The target is a DNA methyltransferase.

Target sequence: MQSFTERVVAIIQQIPPGHVMTYGQVAAEAGNPRGARQVVRVLHSMSKKYDLPWHRIINAQGGISTPENAEEKGNAQRQRLTSEGVQFDDKGRIPLEIYRWHPPL

Starting nanobody, numbered sequentially along the chain: QGQLVESGGGLVQPGGSLRLSCADAGSDFSFATLAWYRQAPGKERELVARIITDSFTNYADFVKGRFTISRDNAKSTLYLQMNSLKPEDTAMYYCARKQYGSSGDSTYWGQGTRVTVSA

This is the structural model for those sequences.
């Protein structure tokens, strides 16, 4: 039986370049719709070890901005997404209707 | 890094069943997305089934409920139960780990196990 952490890692590893998921979407697909904060913790602890495409996980508003002191990480995330063909709108957000990954059923 | 080793292939009559296994000696099996692909002579490899999580699986349309993908994380083994086999299912069957990363994509393939369905 897989743990929530194992399911989160597996789901994130399947997000193809040029696509994104929200933290809540990942949590729901991993079996805990209320687990968005836990997804953040998984990304923090597991991204280097499993080479996770952490840049493909964004907030529910399409934003990559974090608290003011995380501007460097936000810039790196934007650069990685831009290199994959993701276009930000004029408010600095990613249009989810275009870029949200929907795992095949 | 471990290797994927398939087994369980063989010769079977139409309507028969086979259970394929894929042993993964690598670490972190329970964190991986695993899949079965097949390749008939002269054709491209095609997805048969994928297991992203224990409760999140995908099947190719041609499977039509005849095959079931599963895994046993304690044994680090992926399975494909194939029922109601047809001659069209004759192919080399491969297990795979496919992952998208921040620094690149990776796919690891087994050597394959042959399945032949003939009268």
């Amino acid at each position: 039986m897989q743990s929530f952490t194992e399911r989160v890692v597996a789901i994130i590893q399947q997000i193809p370049p040029g696509h994104v998921m929200t933290y809540g979407q990942v949590a729901a697909e991993a079996g805990n719709p209320r687990g968005a904060r836990q997804v953040v913790r998984v990304l923090h602890s597991m991204s280097k070890k499993y080479d996770l495409p952490w840049h493909r996980i964004i907030n529910a508003q399409g934003g990559i901005s974090t608290p003011e002191n995380a501007e460097e990480k936000g810039n790196a995330q934007r650069q990685r997404l831009t290199s994959e063909g993701v276009q930000f709108d004029d408010k600095g957000r990613i249009p989810l209707e275009i870029y949200r990954w929907h795992p095949p059923l | 890094q471990g290797q994927l080793v398939e087994s369980g292939g063989g010769l079977v009559q139409p309507g028969g069943s086979l259970r394929l296994s894929c042993a993964d000696a690598g670490s972190d099996f329970s964190f991986a997305t695993l899949a079965w692909y097949r390749q008939a002579p002269g054709k491209e490899r095609e997805l048969v089934a994928r297991i992203i999580t224990d409760s999140f699986t995908n099947y190719a349309d041609f499977v039509k409920g005849r095959f079931t993908i599963s895994r046993d994380n304690a044994k680090s083994t992926l399975y494909l139960q194939m029922n109601s086999l047809k001659p069209e299912d004759t192919a080399m069957y491969y297990c795979a780990r496919k992952q998208y990363g921040s620094s690149g994509d990776s796919t690891y393939w087994g050597q394959g196990t042959r399945v032949t369905v003939s009268a």

All structures and effects on binding below are computed rather than measured, and may be mistaken.

## Step 1: I52W/N58V

In the binder's CDR2, I52 rests against target I11 and Q14, while N58 contacts target P104 and hydrogen-bonds to its backbone. Mutating both is predicted to destabilize the complex greatly, so the starting design remains the baseline. No reliable binding geometry emerges. Tryptophan may be too bulky here, and valine cannot make the side-chain hydrogen bond.

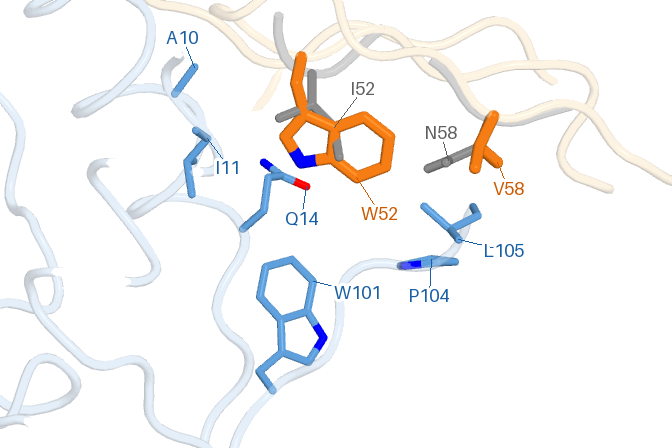
I52W/N58V overlaid on the baseline pose near target I11, Q14 and P104, with old side chains gray, new ones orange and target residues blue. The close-ups each come from a single predicted structure, whose polar contacts are dashed; the text goes by what most predictions agree on, which may be fewer bonds.

## Step 2: S30E/I52T

CDR1 residue S30 hydrogen-bonds to target E6 and, through its backbone, to Q2. Its mutation accompanies a smaller residue at 52, beside target I11 and Q14. A large destabilization is predicted, and both are dropped. The variant cannot be placed with confidence, but glutamate may repel E6, and threonine offers less nonpolar surface than isoleucine.

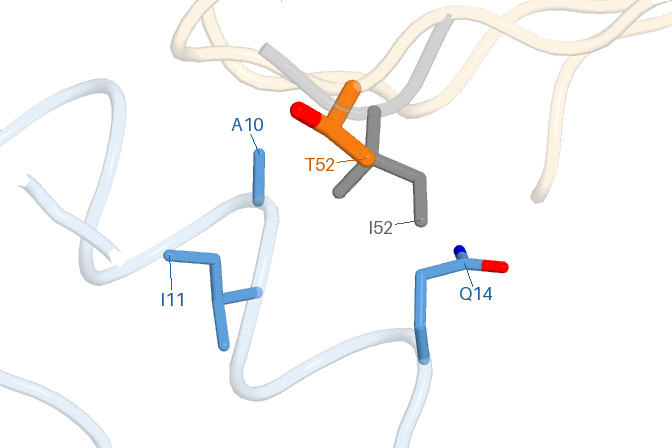
I52T overlaid on the baseline pose, with target A10, I11 and Q14.

## Step 3: N58Y/K98Q

This step replaces N58, the partner of target P104, and CDR3 residue K98, whose backbone bonds to target Q14. The pair is predicted to destabilize the complex and is not kept. Without a dependable pose, crowding of P104 by the tyrosine ring is only one possible cause.

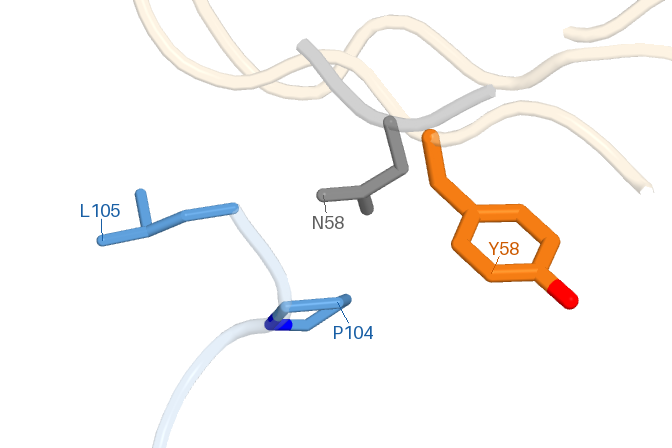
N58Y beside target P104 and L105.

## Step 4: F31V/Q99R

F31 in CDR1 lies against target E6, V9, M46 and Y50, and Q99 in CDR3 against target Q13. These mutations are predicted to stabilize the complex greatly, and the variant becomes the baseline.

V31 retains the phenylalanine's partners except M46, while R99 keeps Q13 and adds a salt bridge to target D51. Binder S102 trades a hydrogen bond to D51 for packing and gains a bond to target R80, and binder D28 loses its bond to target Y50. The charge pair is a plausible source of the gain, though a smaller residue at 31 may also fit the target helix more easily.

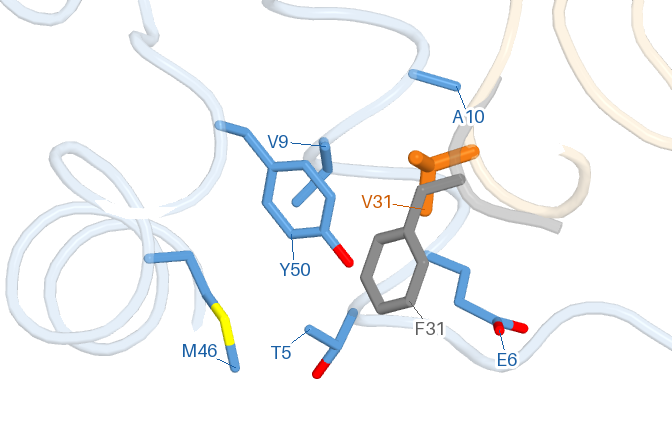
F31V among target E6, V9, M46 and Y50.

## Step 5: K98I/S102V

Both sites lie in CDR3, where K98 makes its backbone bond to target Q14 and S102 hydrogen-bonds to target D51 and R80. The prediction is a far less stable complex, leaving the baseline unchanged. No trustworthy contacts are available. The β-branched side chains might distort a loop that binds through its backbone, but this step does not separate their effects.

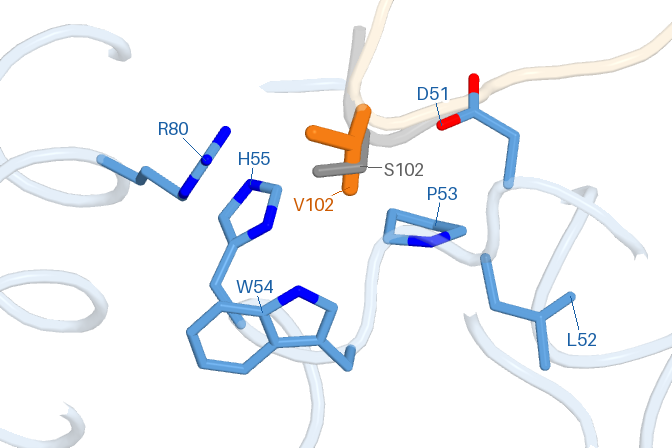
S102V with target D51 to H55 and R80.

## Step 6: T33K/N58D

T33 in CDR1 touches and hydrogen-bonds to target Q14, and N58 bonds to the backbone of target P104. Together the mutations are predicted to destabilize the complex severely, and neither is retained. The pose is uncertain. Lysine may be too long for the space beside Q14, and aspartate cannot donate a hydrogen bond to a backbone carbonyl.

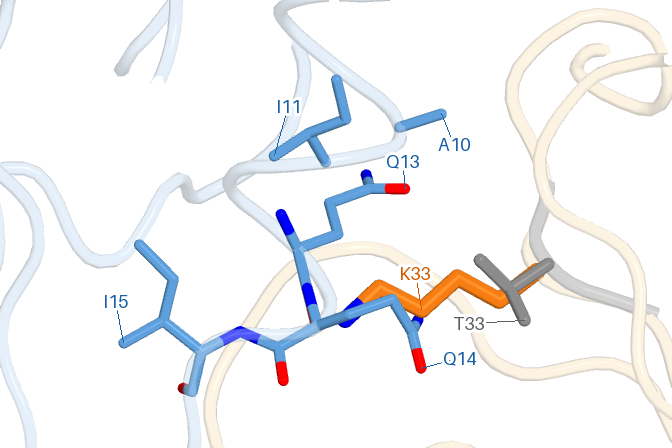
T33K overlaid on the baseline pose, near target A10, I11 and Q14.

## Step 7: V31I

Binder V31, which sits against target E6, V9 and Y50, is lengthened by one carbon. Predicted stability is essentially unchanged, and valine stays. Isoleucine reaches the same residues, suggesting that either branched aliphatic side chain covers this patch adequately.

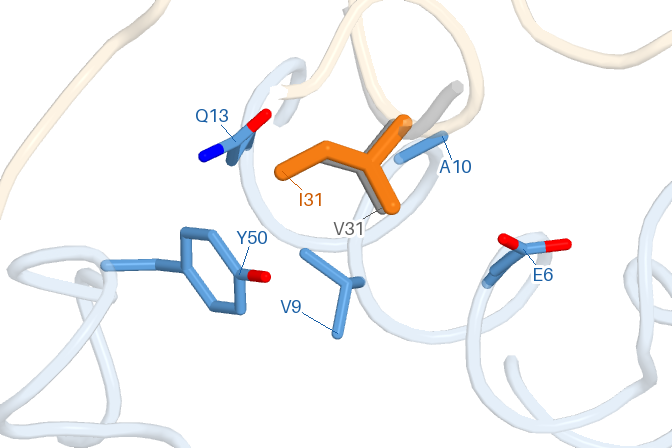
V31I next to target E6, V9 and Y50.

## Step 8: T33N/T53I

Binder T33 contacts target Q14, while T53 in CDR2 leans on target R7 and I11. Replacing the two threonines is predicted to destabilize the complex, so the baseline stands. N33 gives up Q14 for a hydrogen bond to the backbone of target A10, and I53 keeps R7 but exchanges I11 for Q2. Poorer coverage of I11 and Q14, neighbours on one helix face, may account for the loss.

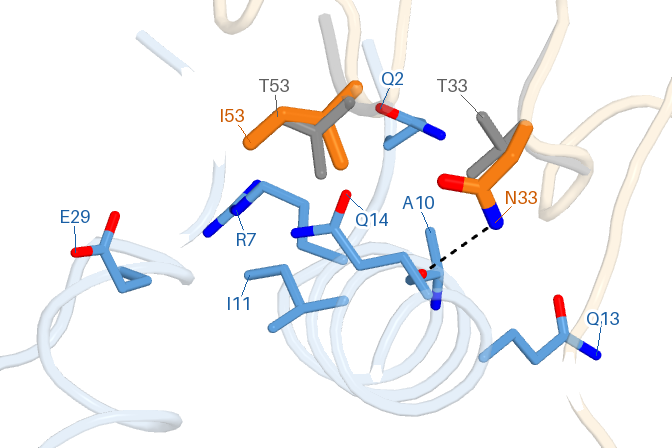
T33N/T53I with target Q2, R7, A10, I11 and Q14.

## Step 9: S30K

Lysine replaces the binder serine that hydrogen-bonds to target Q2 and E6. The complex is predicted to be about as stable as before, and the mutation is not adopted. K30 preserves the backbone bond to Q2 and lies along E6 without forming a salt bridge. That packing may offset the lost hydrogen bond, or the bond may matter little.

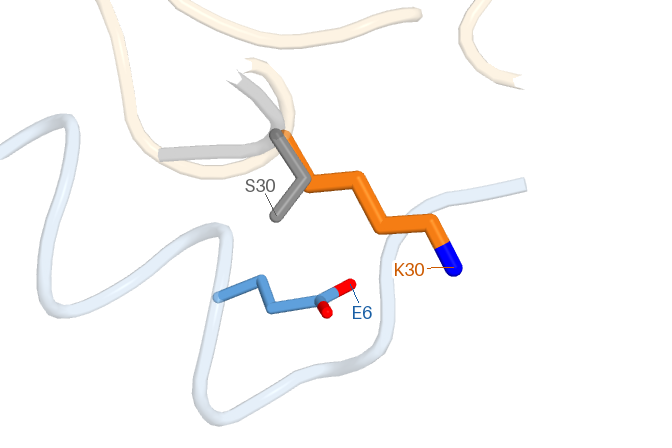
S30K beside target E6.

## Step 10: F56Y/D105R

F56 in CDR2 rests on target P103, whereas D105 in CDR3 only grazes target P17. This combination is predicted to destabilize the complex and is set aside. Y56 still meets P103, and R105 finds no lasting partner. Elsewhere, binder R99 swaps its salt bridge with target D51 for a bond to the Y50 backbone. Binder S102 regains a hydrogen bond to D51 but loses its packing there and its side-chain bond to R80. The charge reversal may rearrange CDR3, although a cost from the tyrosine hydroxyl cannot be excluded.

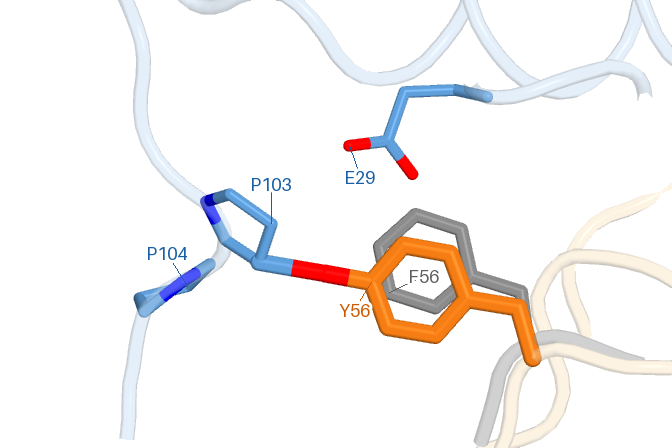
F56Y near target E29, P103 and P104.

## Step 11: S30T

This mutation adds a methyl group to binder S30 and keeps the hydroxyl that bonds to target E6. It has no appreciable effect on predicted stability, so serine remains. T30 makes the same bonds to Q2 and E6, and the methyl appears to be tolerated without contributing.

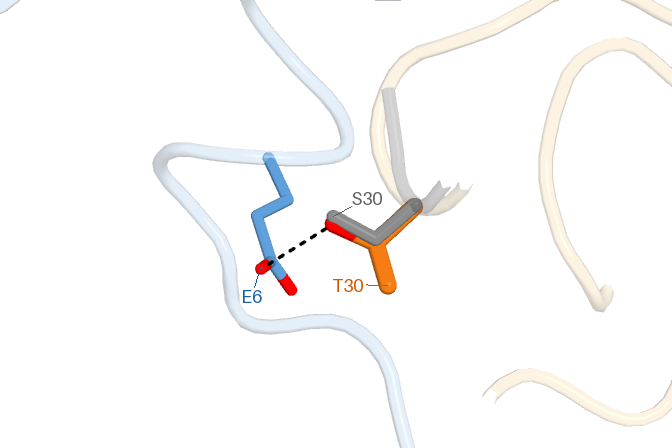
S30T beside target E6.

## Step 12: F56L

The aromatic ring of binder F56, lying on target P103, gives way to leucine. The change is predicted to stabilize the complex and enters the baseline. L56 also contacts P103, so the contacts alone do not explain the gain. A smaller, more flexible nonpolar side chain may settle more easily against the proline.

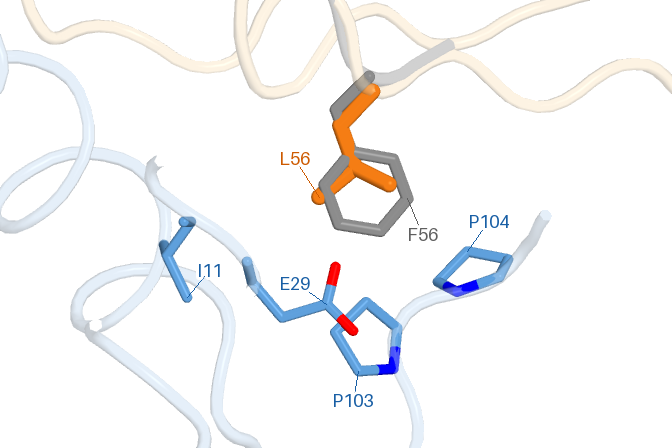
F56L with target I11, E29, P103 and P104.

## Step 13: S30K/I52M

Binder S30 bonds to target Q2 and E6, and I52 now touches target A10 as well as I11 and Q14. Strong destabilization of the complex is predicted, and the baseline holds. The variant has no reliable pose. Because S30K alone is neutral in step 9, suspicion falls on methionine. Every tested replacement of I52 accompanies a large loss, which suggests a need for isoleucine's shape, though none is tested alone.

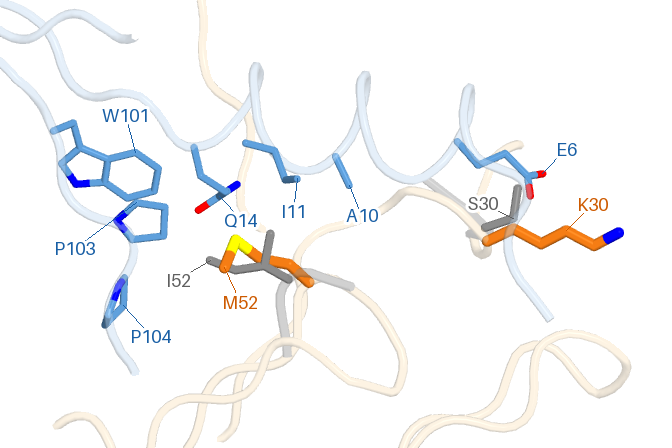
S30K/I52M overlaid on the baseline pose, near target E6, A10, I11 and Q14.

## Step 14: T33A/S102V

Two binder hydroxyls are removed: that of T33, bonded to target Q14, and that of S102, bonded to target R80 beside D51. The pair is predicted to stabilize the complex, and both mutations are carried forward.

A33 still touches Q14. V102 loses R80 but holds D51 through backbone hydrogen bonds, and binder L56 now reaches target I11. The hydroxyls seem dispensable, and alanine may allow a closer fit against the helix, though neither mutation can be credited alone. Valine's acceptance here suggests that the loss in step 5 arises from K98I or from that particular combination.

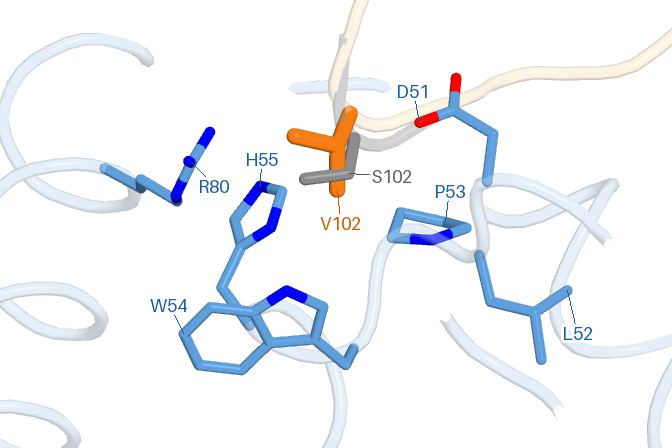
S102V alongside target D51 to H55 and R80.

## Step 15: T57E/S103H

T57 in CDR2 only brushes target P104 and L105, while S103 in CDR3 hydrogen-bonds to target D51 through backbone and side chain. The mutations are predicted neither to stabilize nor to destabilize the complex noticeably, and the baseline is kept. E57 remains peripheral. H103 preserves the bonds and adds packing against D51, and binder D54 gains a salt bridge to target R7, so added contacts do not always bring a predicted benefit.

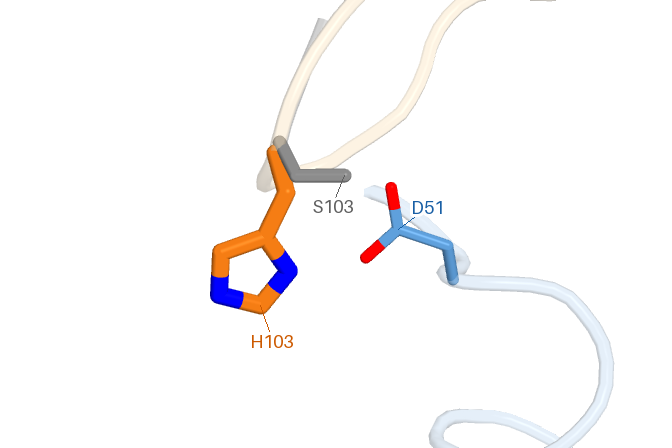
S103H beside target D51.

## Step 16: K98L/R99S

Two positive charges leave CDR3: K98, whose backbone bonds to target Q14, and R99, which touches target Q13 and pairs with D51. The result is a predicted destabilization, and the variant is discarded. L98 maintains the backbone bond and S99 still meets Q13, but the salt bridge disappears. Binder R50 gains a bond to Q14, while binder D54 loses one to the backbone of target Q2. The missing charge pair is the likeliest cause, consistent with step 4.

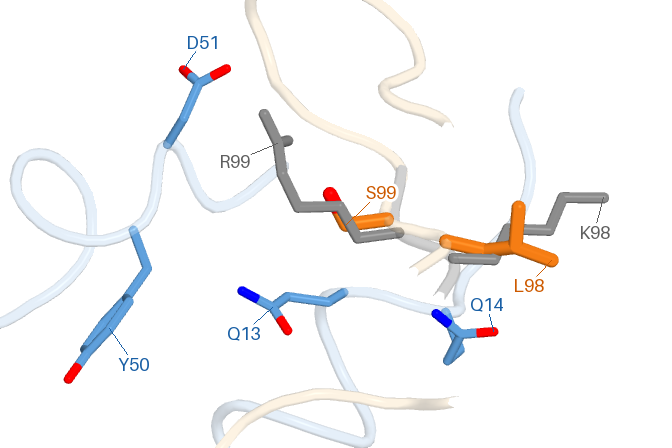
K98L/R99S with target Q13, Q14, Y50 and D51.

## Step 17: D54V/Y100S

D54 in CDR2 hydrogen-bonds to target Q2. Y100 in CDR3 lies across target Q14 to P17 and bonds backbone to backbone with Q13. Mutating both is predicted to destabilize the complex, so neither change is kept. V54 scarcely reaches Q2. S100 retains the Q13 bond and forms new ones to target R56 and the I15 backbone, but these probably cannot make up for the lost ring packing and Q2 bonds.

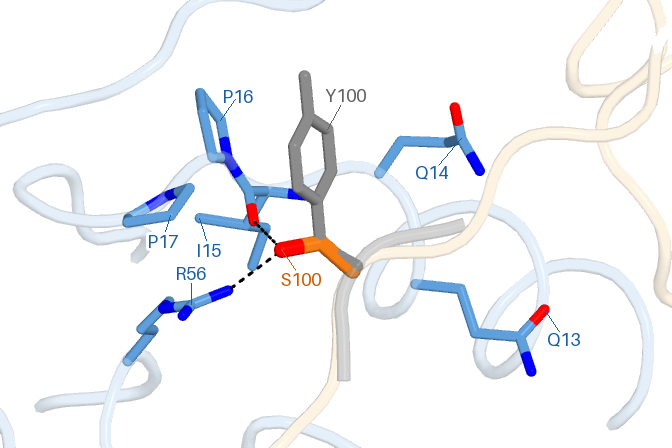
Y100S with target Q13 to P17 and R56.

## Final design and target preferences

The best design carries F31V/T33A/F56L/Q99R/S102V. It has a confidently modelled interface and is predicted to form a far more stable complex than the starting nanobody.

Final sequence: QGQLVESGGGLVQPGGSLRLSCADAGSDFSVAALAWYRQAPGKERELVARIITDSLTNYADFVKGRFTISRDNAKSTLYLQMNSLKPEDTAMYYCARKRYGVSGDSTYWGQGTRVTVSA

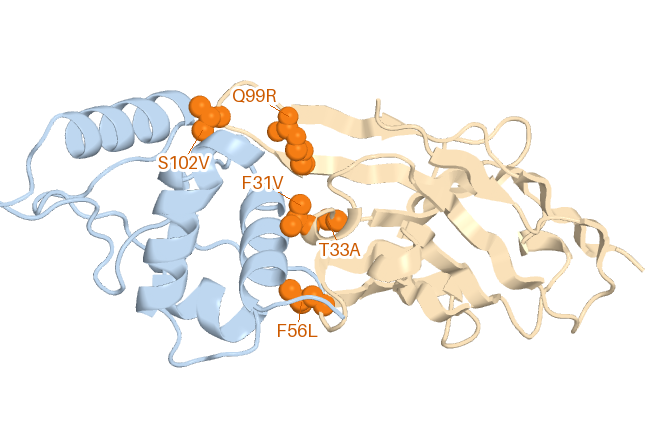
The whole final complex, with the target pale blue, the binder pale orange and side chains that differ from the start as orange spheres.

The predictions favor compact side chains against the target helix spanning E6 to Q14: valine or isoleucine at binder position 31, alanine at 33, isoleucine at 52 and threonine at 53. Beside target P103 and P104, they favor leucine over an aromatic ring at 56, with asparagine retained at 58. Position 30 accepts serine, threonine or lysine, all of which keep the backbone bond to target Q2, a residue that binder D54 also holds.

In CDR3, the favored arrangement has arginine at 99 paired with target D51, tyrosine at 100 covering target Q14 to P17, and backbone hydrogen bonds from 98, 100, 102 and 103. The changes to avoid are inferred from paired mutations and are therefore less certain: replacing I52 or N58, enlarging residue 33, stripping the positive charges from 98 and 99, and giving up the Y100 ring along with the bonds made by D54.